# Nanobody variants against glutaredoxin-2

The target is mitochondrial glutaredoxin-2 from Hexacorallia.

Target sequence: MAAARAALSFVEKAIKSHNVVVFSKTTCPFCIMAKQTLSEAGIQKMQVYEIETREDGADIQEALKSLTGRSTVPNVFIKGTSIGGGSETAELYQSGRLTEMLQEQGIIK

Starting nanobody, numbered sequentially along the chain: EVQLLESGGGEVQPGGSLRLSCAASGFTVGTVLMSWYRQAPGKQREWVSTIAWDGSTEYAESVKGRFTISRDNAKNTLYLQMSSLRAEDTAVYYCAKWNLDRLGTRIGSKFRYWGQGTLVTVKP

Folding the sequences together gives this model.
């Protein structure tokens, strides 16, 4: 109860406080894909949480499931809204839609 | 040089099944991210599924539970098993190789290499 509430508060604060947040695991291929794609789209600053290195990692995954319906990594947030995982991020980039979203949000020029 | 050759497309009735293949050369399919994409007439190419070097997979929501991506490293071939096919699955299906290494570094100037595609038609 306390751990679950603390993780939810952490996630909500994180996604509110940063334009781009990635919940990730360091060895996950789709996490690598997501971070690379965001960098190629022009993002210079992203807040990355490598949840497998954290004692609260499992609680963070449960909080992500509660907020987005997904417990998996990567989970990519832009201005507080989940855009999905690595493959969804790459698809948005390839279509040009990711660049449009970032420009509309004032995150890139 | 990287080459990707898709096959296995054809006409099928709603509810039917097809297995698509993508024969690869010039690289090893098990060492990179491999994807299936599709493009319906008049629409942008859309992502279908990805398999990573560690065997992990992801699927677009519209195909989850109906399509299965797999590979055979000995044959250097990527597969897409499609079942419960619907009219909206009609498209040209493309195999794609991601130009990223395991550290996430892009190899060369292209984001992806694409095959020529194989047509899947689900009859009305």
């Amino acid at each position: 109860m306390a751990a679950a509430r603390a993780a939810l508060s952490f996630v909500e604060k994180a996604i509110k406080s940063h334009n781009v947040v990635v919940f990730s695991k360091t060895t996950c291929p789709f996490c690598i894909m997501a971070k690379q794609t965001l960098s190629e789209a022009g993002i210079q600053k992203m807040q990355v949480y490598e949840i497998e290195t954290r004692e609260d990692g499992a609680d963070i995954q449960e909080a992500l499931k509660s907020l987005t319906g997904r417990s998996t990594v990567p989970n990519v947030f832009i201005k507080g809204t989940s855009i999905g995982g690595g493959s969804e991020t790459a698809e948005l980039y390839q279509s040009g839609r990711l660049t449009e979203m970032l420009q509309e949000q004032g995150i890139i020029k | 040089e990287v080459q990707l050759l898709e096959s296995g497309g054809g006409e099928v009735q709603p509810g039917g099944s097809l297995r698509l293949s993508c024969a690869a050369s010039g690289f090893t399919v098990g060492t990179v991210l491999m994807s299936w994409y599709r493009q319906a007439p008049g629409k942008q190419r859309e992502w279908v599924s990805t398999i990573a070097w560690d065997g992990s997979t992801e699927y677009a929501e519209s195909v989850k539970g109906r399509f299965t991506i797999s590979r055979d490293n000995a044959k250097n071939t990527l597969y897409l098993q499609m079942s419960s096919l619907r009219a909206e699955d009609t498209a040209v299906y493309y195999c794609a190789k991601w130009n990223l290494d395991r550290l996430g570094t892009r190899i060369g100037s292209k984001f992806r290499y694409w095959g020529q595609g194989t047509l899947v038609t689900v009859k009305p």

All structures and outcomes here are computed, without any laboratory measurement.

## Trial 1

What is the verdict on Trp53Asp/Trp98Tyr? Unfavourable, with much weaker predicted binding, so the starting design remains the incumbent, the best so far.

Binder Trp53 in CDR2 rests on target Pro29, and Trp98 in CDR3 on target Met33 and Ala90. The variant cannot be placed reliably, but shrinking both side chains probably sacrifices hydrophobic contact.

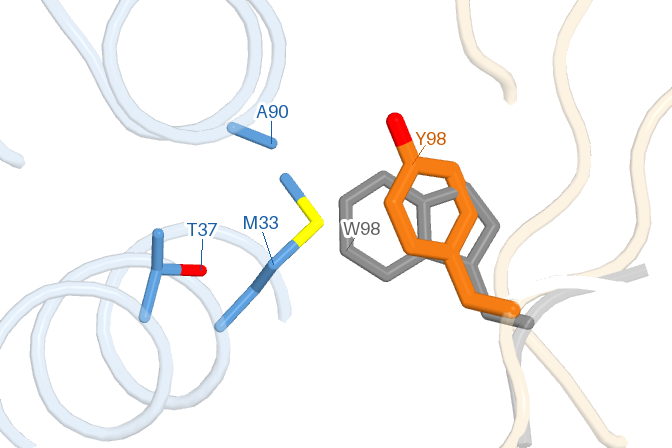
Trp98Tyr, with the old side chain gray, the new one orange, and target Met33, Thr37 and Ala90 blue. Here and below, any dashes link polar atoms that lie close in one sampled model; a bond that most other predictions lack is treated as absent in the text.

## Trial 2

Does Glu58Ala/Gly104Phe tighten or loosen the modelled complex? It loosens it.

Binder Glu58 lies against target Phe30, near the like-charged Glu88, while Gly104 grazes target Ile32 and Gln36. Alanine may lose useful packing, or phenylalanine may crowd CDR3; the variant's position is too uncertain to tell.

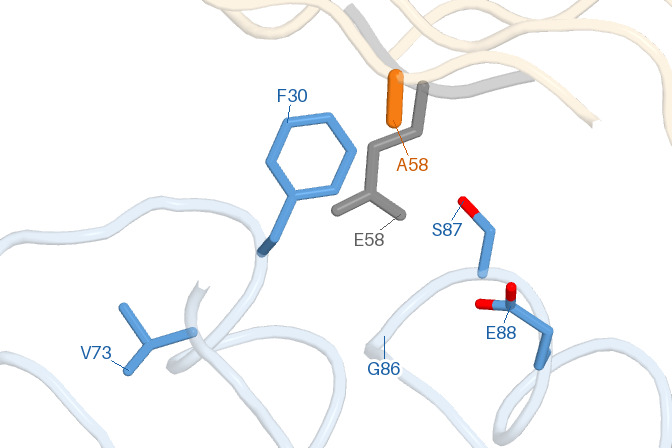
Glu58Ala beside target Phe30, Ser87 and Glu88.

## Trial 3

Which is predicted to bind more strongly, Ala52Glu/Trp53Leu or the incumbent? The incumbent, by far.

Binder Ala52 nestles against target Pro29 and Phe30. No dependable pose emerges, but glutamate plausibly brings unwelcome bulk and charge to this nonpolar patch, while leucine offers Pro29 less surface than tryptophan.

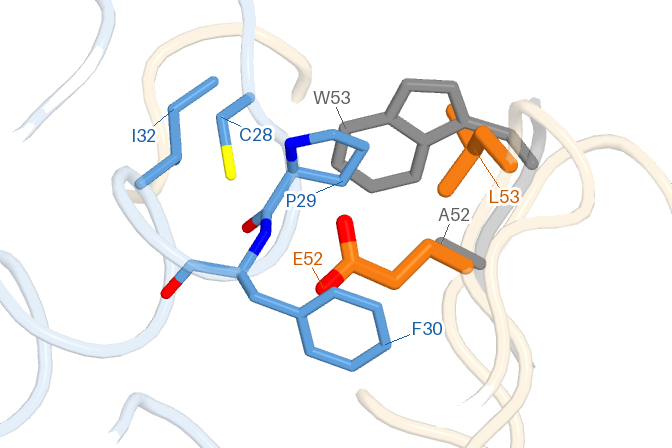
Ala52Glu/Trp53Leu laid onto the earlier pose, near target Pro29 and Phe30.

## Trial 4

Is predicted binding preserved, improved or reduced following Leu33Ile/Ala52Val? Reduced.

Binder Leu33 in CDR1 meets target Met33, next to the patch under binder Ala52. Both replacements branch close to the backbone and may fit awkwardly against this helix, though their contacts are unresolved.

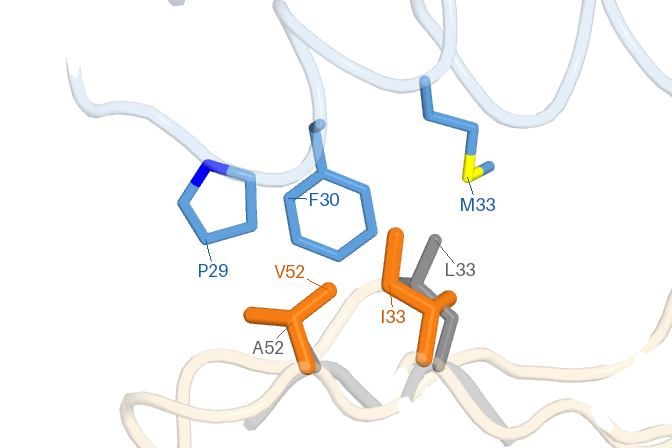
Leu33Ile/Ala52Val with target Pro29, Phe30 and Met33.

## Trial 5

Does Thr50Glu/Arg106Lys outperform the incumbent in predicted binding? No, it falls far short.

Binder Thr50 touches target Phe30 and hydrogen-bonds to Ser87; binder Arg106 forms a salt bridge with target Glu40. Lysine keeps the charge, making the longer, charged glutamate the likelier cause, but neither change is isolated and the pose is uncertain.

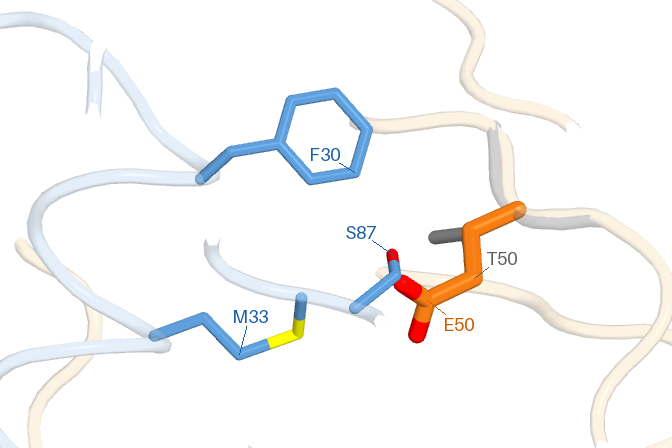
Thr50Glu laid onto the earlier pose, near target Phe30, Met33 and Ser87.

## Trial 6

What is the verdict on Ser56Tyr/Arg102Lys? Unfavourable, with weaker predicted binding.

Binder Ser56 brushes target Pro29 and Phe30, and Arg102 just reaches target Ile32. Tyrosine may be too bulky, but with no reliable new pose, these faint contacts do not explain the loss.

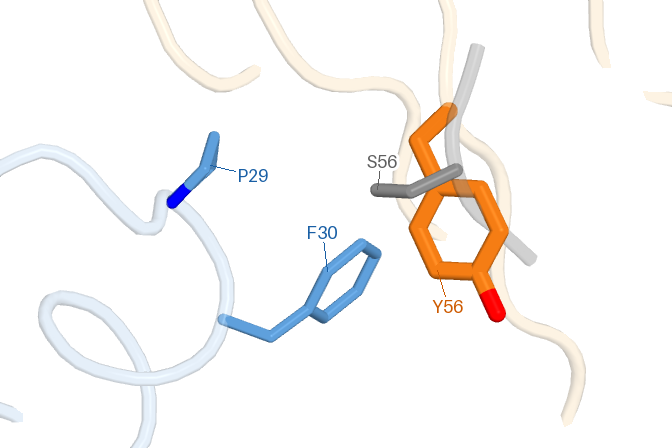
Ser56Tyr beside target Pro29 and Phe30.

## Trial 7

Does Gly104Ala/Arg106Tyr tighten or loosen the modelled complex? Neither appreciably, so the incumbent stays.

Binder Ala104 makes no lasting contact, and Tyr106 trades the salt bridge to target Glu40 for a glancing touch on Gln36. That bridge seems dispensable, unless the two changes offset each other.

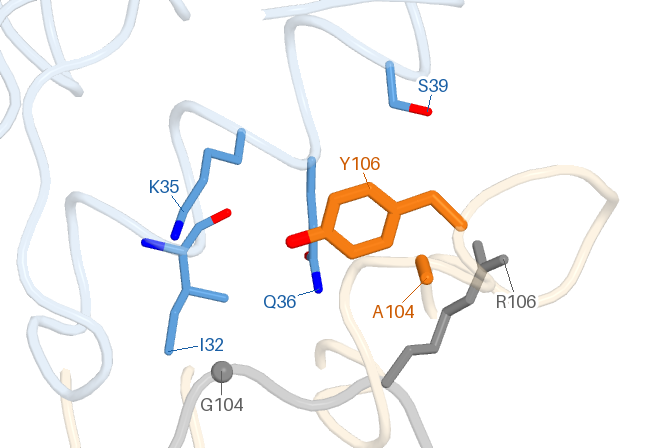
Gly104Ala/Arg106Tyr near target Ile32 and Gln36, with the old binder laid onto the new pose.

## Trial 8

Which is predicted to bind more strongly, Trp53Ser or the incumbent? The incumbent.

This single change isolates binder Trp53. Aromatic rings stack well on prolines such as target Pro29, and although the variant's placement is unclear, small, polar serine probably cannot replace that surface.

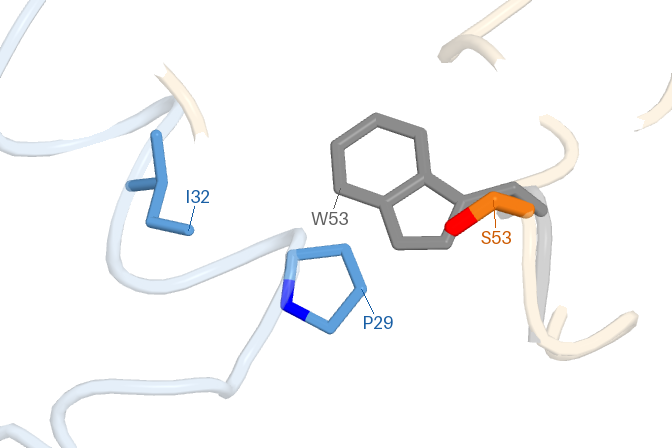
Trp53Ser beside target Pro29 and Ile32.

## Trial 9

Is predicted binding preserved, improved or reduced following Arg106Ser? Roughly preserved, and the incumbent is kept.

Binder Ser106 only skims target Gln36 and Glu40. With no second change to compensate, the lost salt bridge appears to be worth little, as is common when water competes for charged groups.

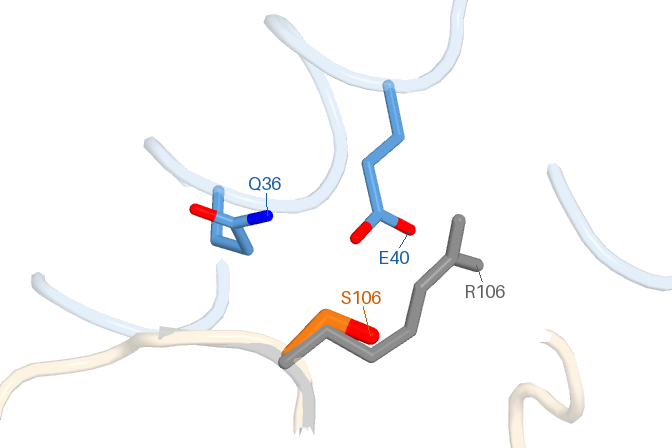
Arg106Ser with target Gln36 and Glu40.

## Trial 10

Does Asp54Ala/Glu58Asp beat the incumbent in predicted binding? No, it does much worse.

Binder Asp54 leans on target Pro29, and Glu58 on target Phe30. Both side chains shorten, and no trustworthy pose results. Position 58 keeps its charge, so any contribution from it probably reflects lost reach.

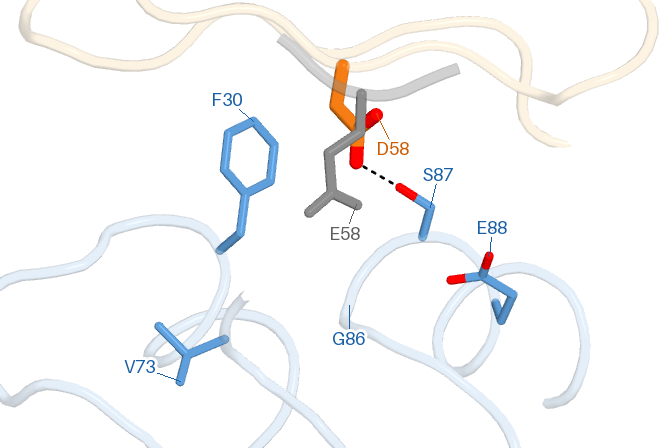
Glu58Asp near target Phe30, Gly86 and Ser87.

## Trial 11

What is the verdict on Asp54Ser/Glu58Phe? Strongly unfavourable for predicted binding.

The same contacts with target Pro29 and Phe30 are at stake, and the new arrangement is unresolved. Removing the charge near target Glu88 does not rescue this pair, suggesting that one or both acidic side chains fit specifically.

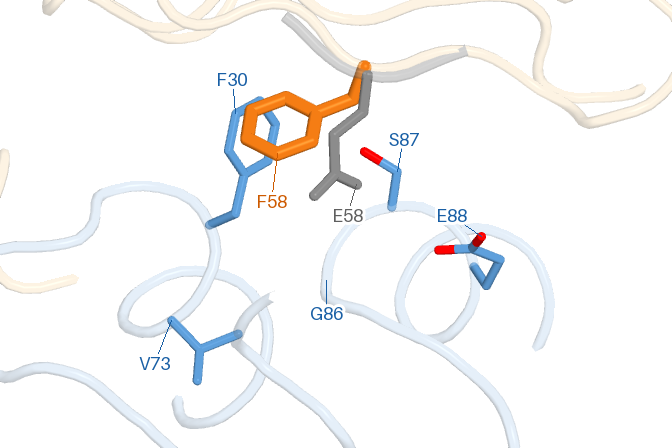
Glu58Phe laid onto the earlier pose, near target Phe30, Ser87 and Glu88.

## Trial 12

Does Asp54Ile tighten or loosen the modelled complex? It loosens it.

Although binder Asp54 touches the target's nonpolar Pro29, a hydrophobic replacement yields no settled pose. Aspartate often stabilises turns, so it may help shape CDR2.

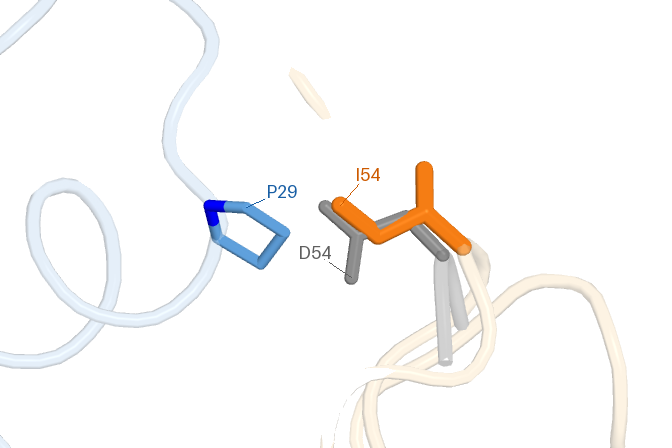
Asp54Ile beside target Pro29.

## Trial 13

Which is expected to bind more strongly, Trp53Leu/Arg112Thr or the incumbent? The incumbent.

Binder Arg112 only grazes target Ala90 and Gln94, whereas Trp53 sits on target Pro29. The new contacts are unknown; losing the ring fits trial 8, though threonine may also contribute.

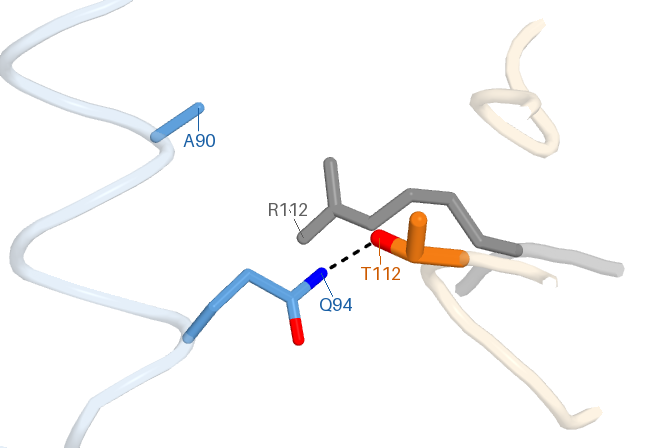
Arg112Thr with target Ala90 and Gln94.

## Trial 14

Is predicted binding preserved, improved or reduced following Ala52Leu/Phe111Met? Greatly reduced.

The variant cannot be positioned with confidence. Leucine may overfill the space against target Pro29 and Phe30, consistent with the other enlargements of binder Ala52. However, the binder also loses the Phe111 ring that lies on target Glu40.

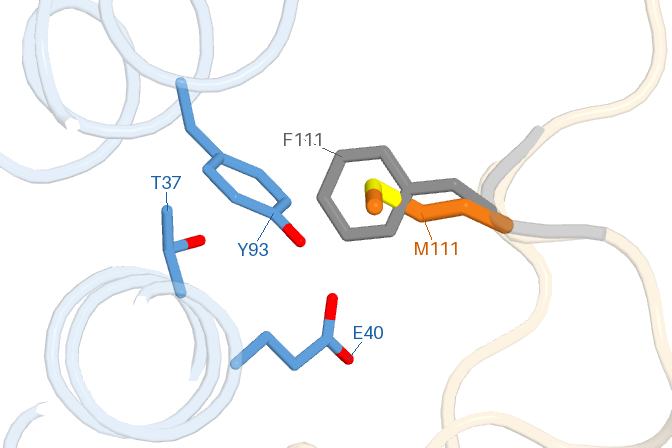
Phe111Met laid onto the earlier pose, near target Thr37, Glu40 and Tyr93.

## Trial 15

Does Leu33Phe/Arg106Pro outperform the incumbent in predicted binding? Yes, and it becomes the new incumbent.

Where binder Leu33 meets only target Met33, Phe33 spans Pro29, Phe30 and Met33. Binder Pro106 gives up the salt bridge and settles against target Gln36. Broader hydrophobic coverage is a plausible cause, though proline may also help by stiffening CDR3.

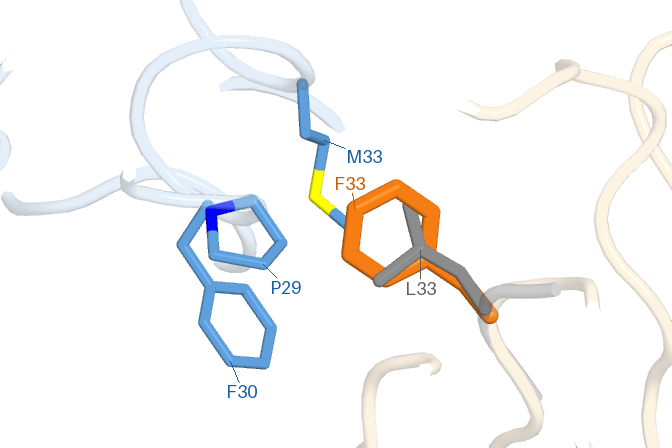
Leu33Phe with target Pro29, Phe30 and Met33.

## Trial 16

What is the verdict on Arg112Lys? Favourable: predicted binding improves, and the change is carried forward.

In the incumbent, binder Arg112 now forms a salt bridge with target Glu91 and both hydrogen-bonds to and rests on Gln94. Lysine keeps the two polar links. Elsewhere, binder Ser56 gains contact with target Phe30, Leu100 with target Met33, and Glu58 hydrogen-bonds to the target's Gly86 backbone. The smaller side chain may let the whole interface seat better.

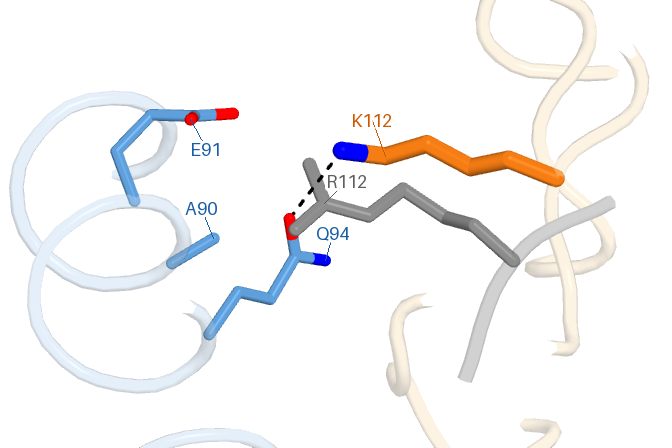
Arg112Lys beside target Ala90, Glu91 and Gln94.

## Trial 17

Does Phe33Lys/Thr105Arg tighten or loosen the modelled complex? It loosens it greatly, so the incumbent stays.

Binder Phe33 covers target Pro29, Phe30 and Met33, while Thr105 scarcely reaches target Glu40. No reliable pose is found, but putting lysine's charge on that hydrophobic patch is probably costly.

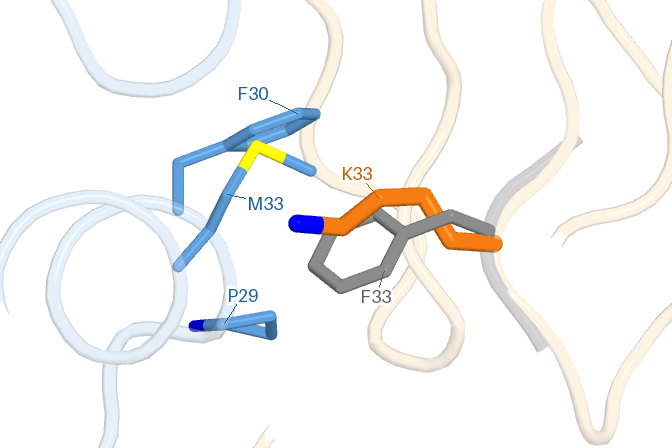
Phe33Lys laid onto the earlier pose, near target Pro29, Phe30 and Met33.

## Trial 18

Which is predicted to bind more strongly, Thr105Arg/Ser109Asp or the incumbent? The variant, and both changes are kept.

Binder Arg105 lies against target Gln36, while Asp109 loses serine's faint touch on target Gln94. Target Ser87 gains a hydrogen bond from binder Thr50 and loses packing with binder Glu58. Arginine's reach may help, though neither change is isolated. The result also points to Lys33 as the likely problem in trial 17.

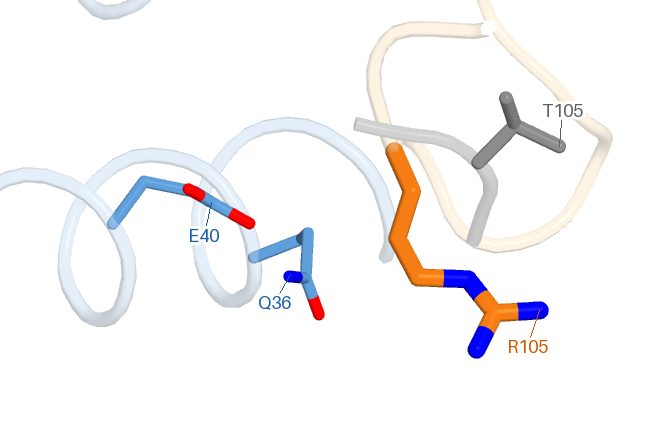
Thr105Arg with target Gln36 and Glu40.

## The best design and what the target favours

The best design carries Leu33Phe/Thr105Arg/Arg106Pro/Ser109Asp/Arg112Lys. Its interface is confidently modelled, and its predicted binding is far better than the start's.

Final sequence: EVQLLESGGGEVQPGGSLRLSCAASGFTVGTVFMSWYRQAPGKQREWVSTIAWDGSTEYAESVKGRFTISRDNAKNTLYLQMSSLRAEDTAVYYCAKWNLDRLGRPIGDKFKYWGQGTLVTVKP

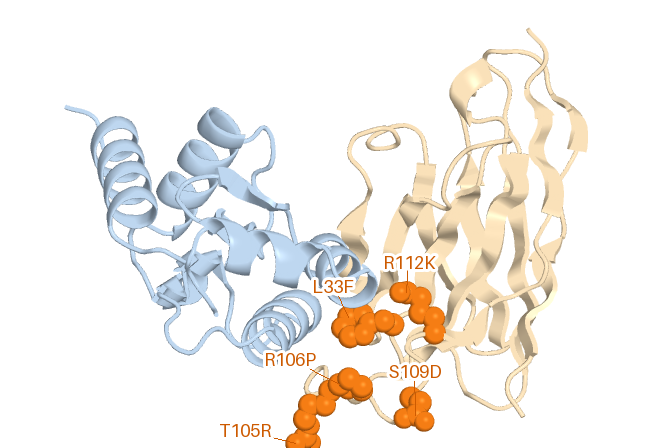
The final complex, with the target pale blue, the binder pale orange and side chains that differ from the start as orange spheres.

The predictions favour covering the target's Pro29, Phe30 and Met33 patch with aromatic rings at binder positions 33 and 53, supported by Asp54 and probably a small Ala52 and a large Trp98. Beside that patch, binder Thr50 and Glu58 supply hydrogen bonds to target Ser87, with Glu58 also reaching the target's Gly86 backbone.

At binder position 112, lysine is preferred to arginine opposite target Glu91 and Gln94. The binder's framework joins in, with Tyr37 hydrogen-bonding to target Glu91 and Trp47 lying on target Ser87 and Glu88. Binder position 105 accommodates a long arginine, and 106 needs no salt bridge.

The predictions argue against replacing binder Trp53 with smaller residues or Asp54 with isoleucine. With less certainty, because the changes come in pairs, they also disfavour charge at 33, 50 or 52, extra bulk at 52 or 56, and replacing Glu58.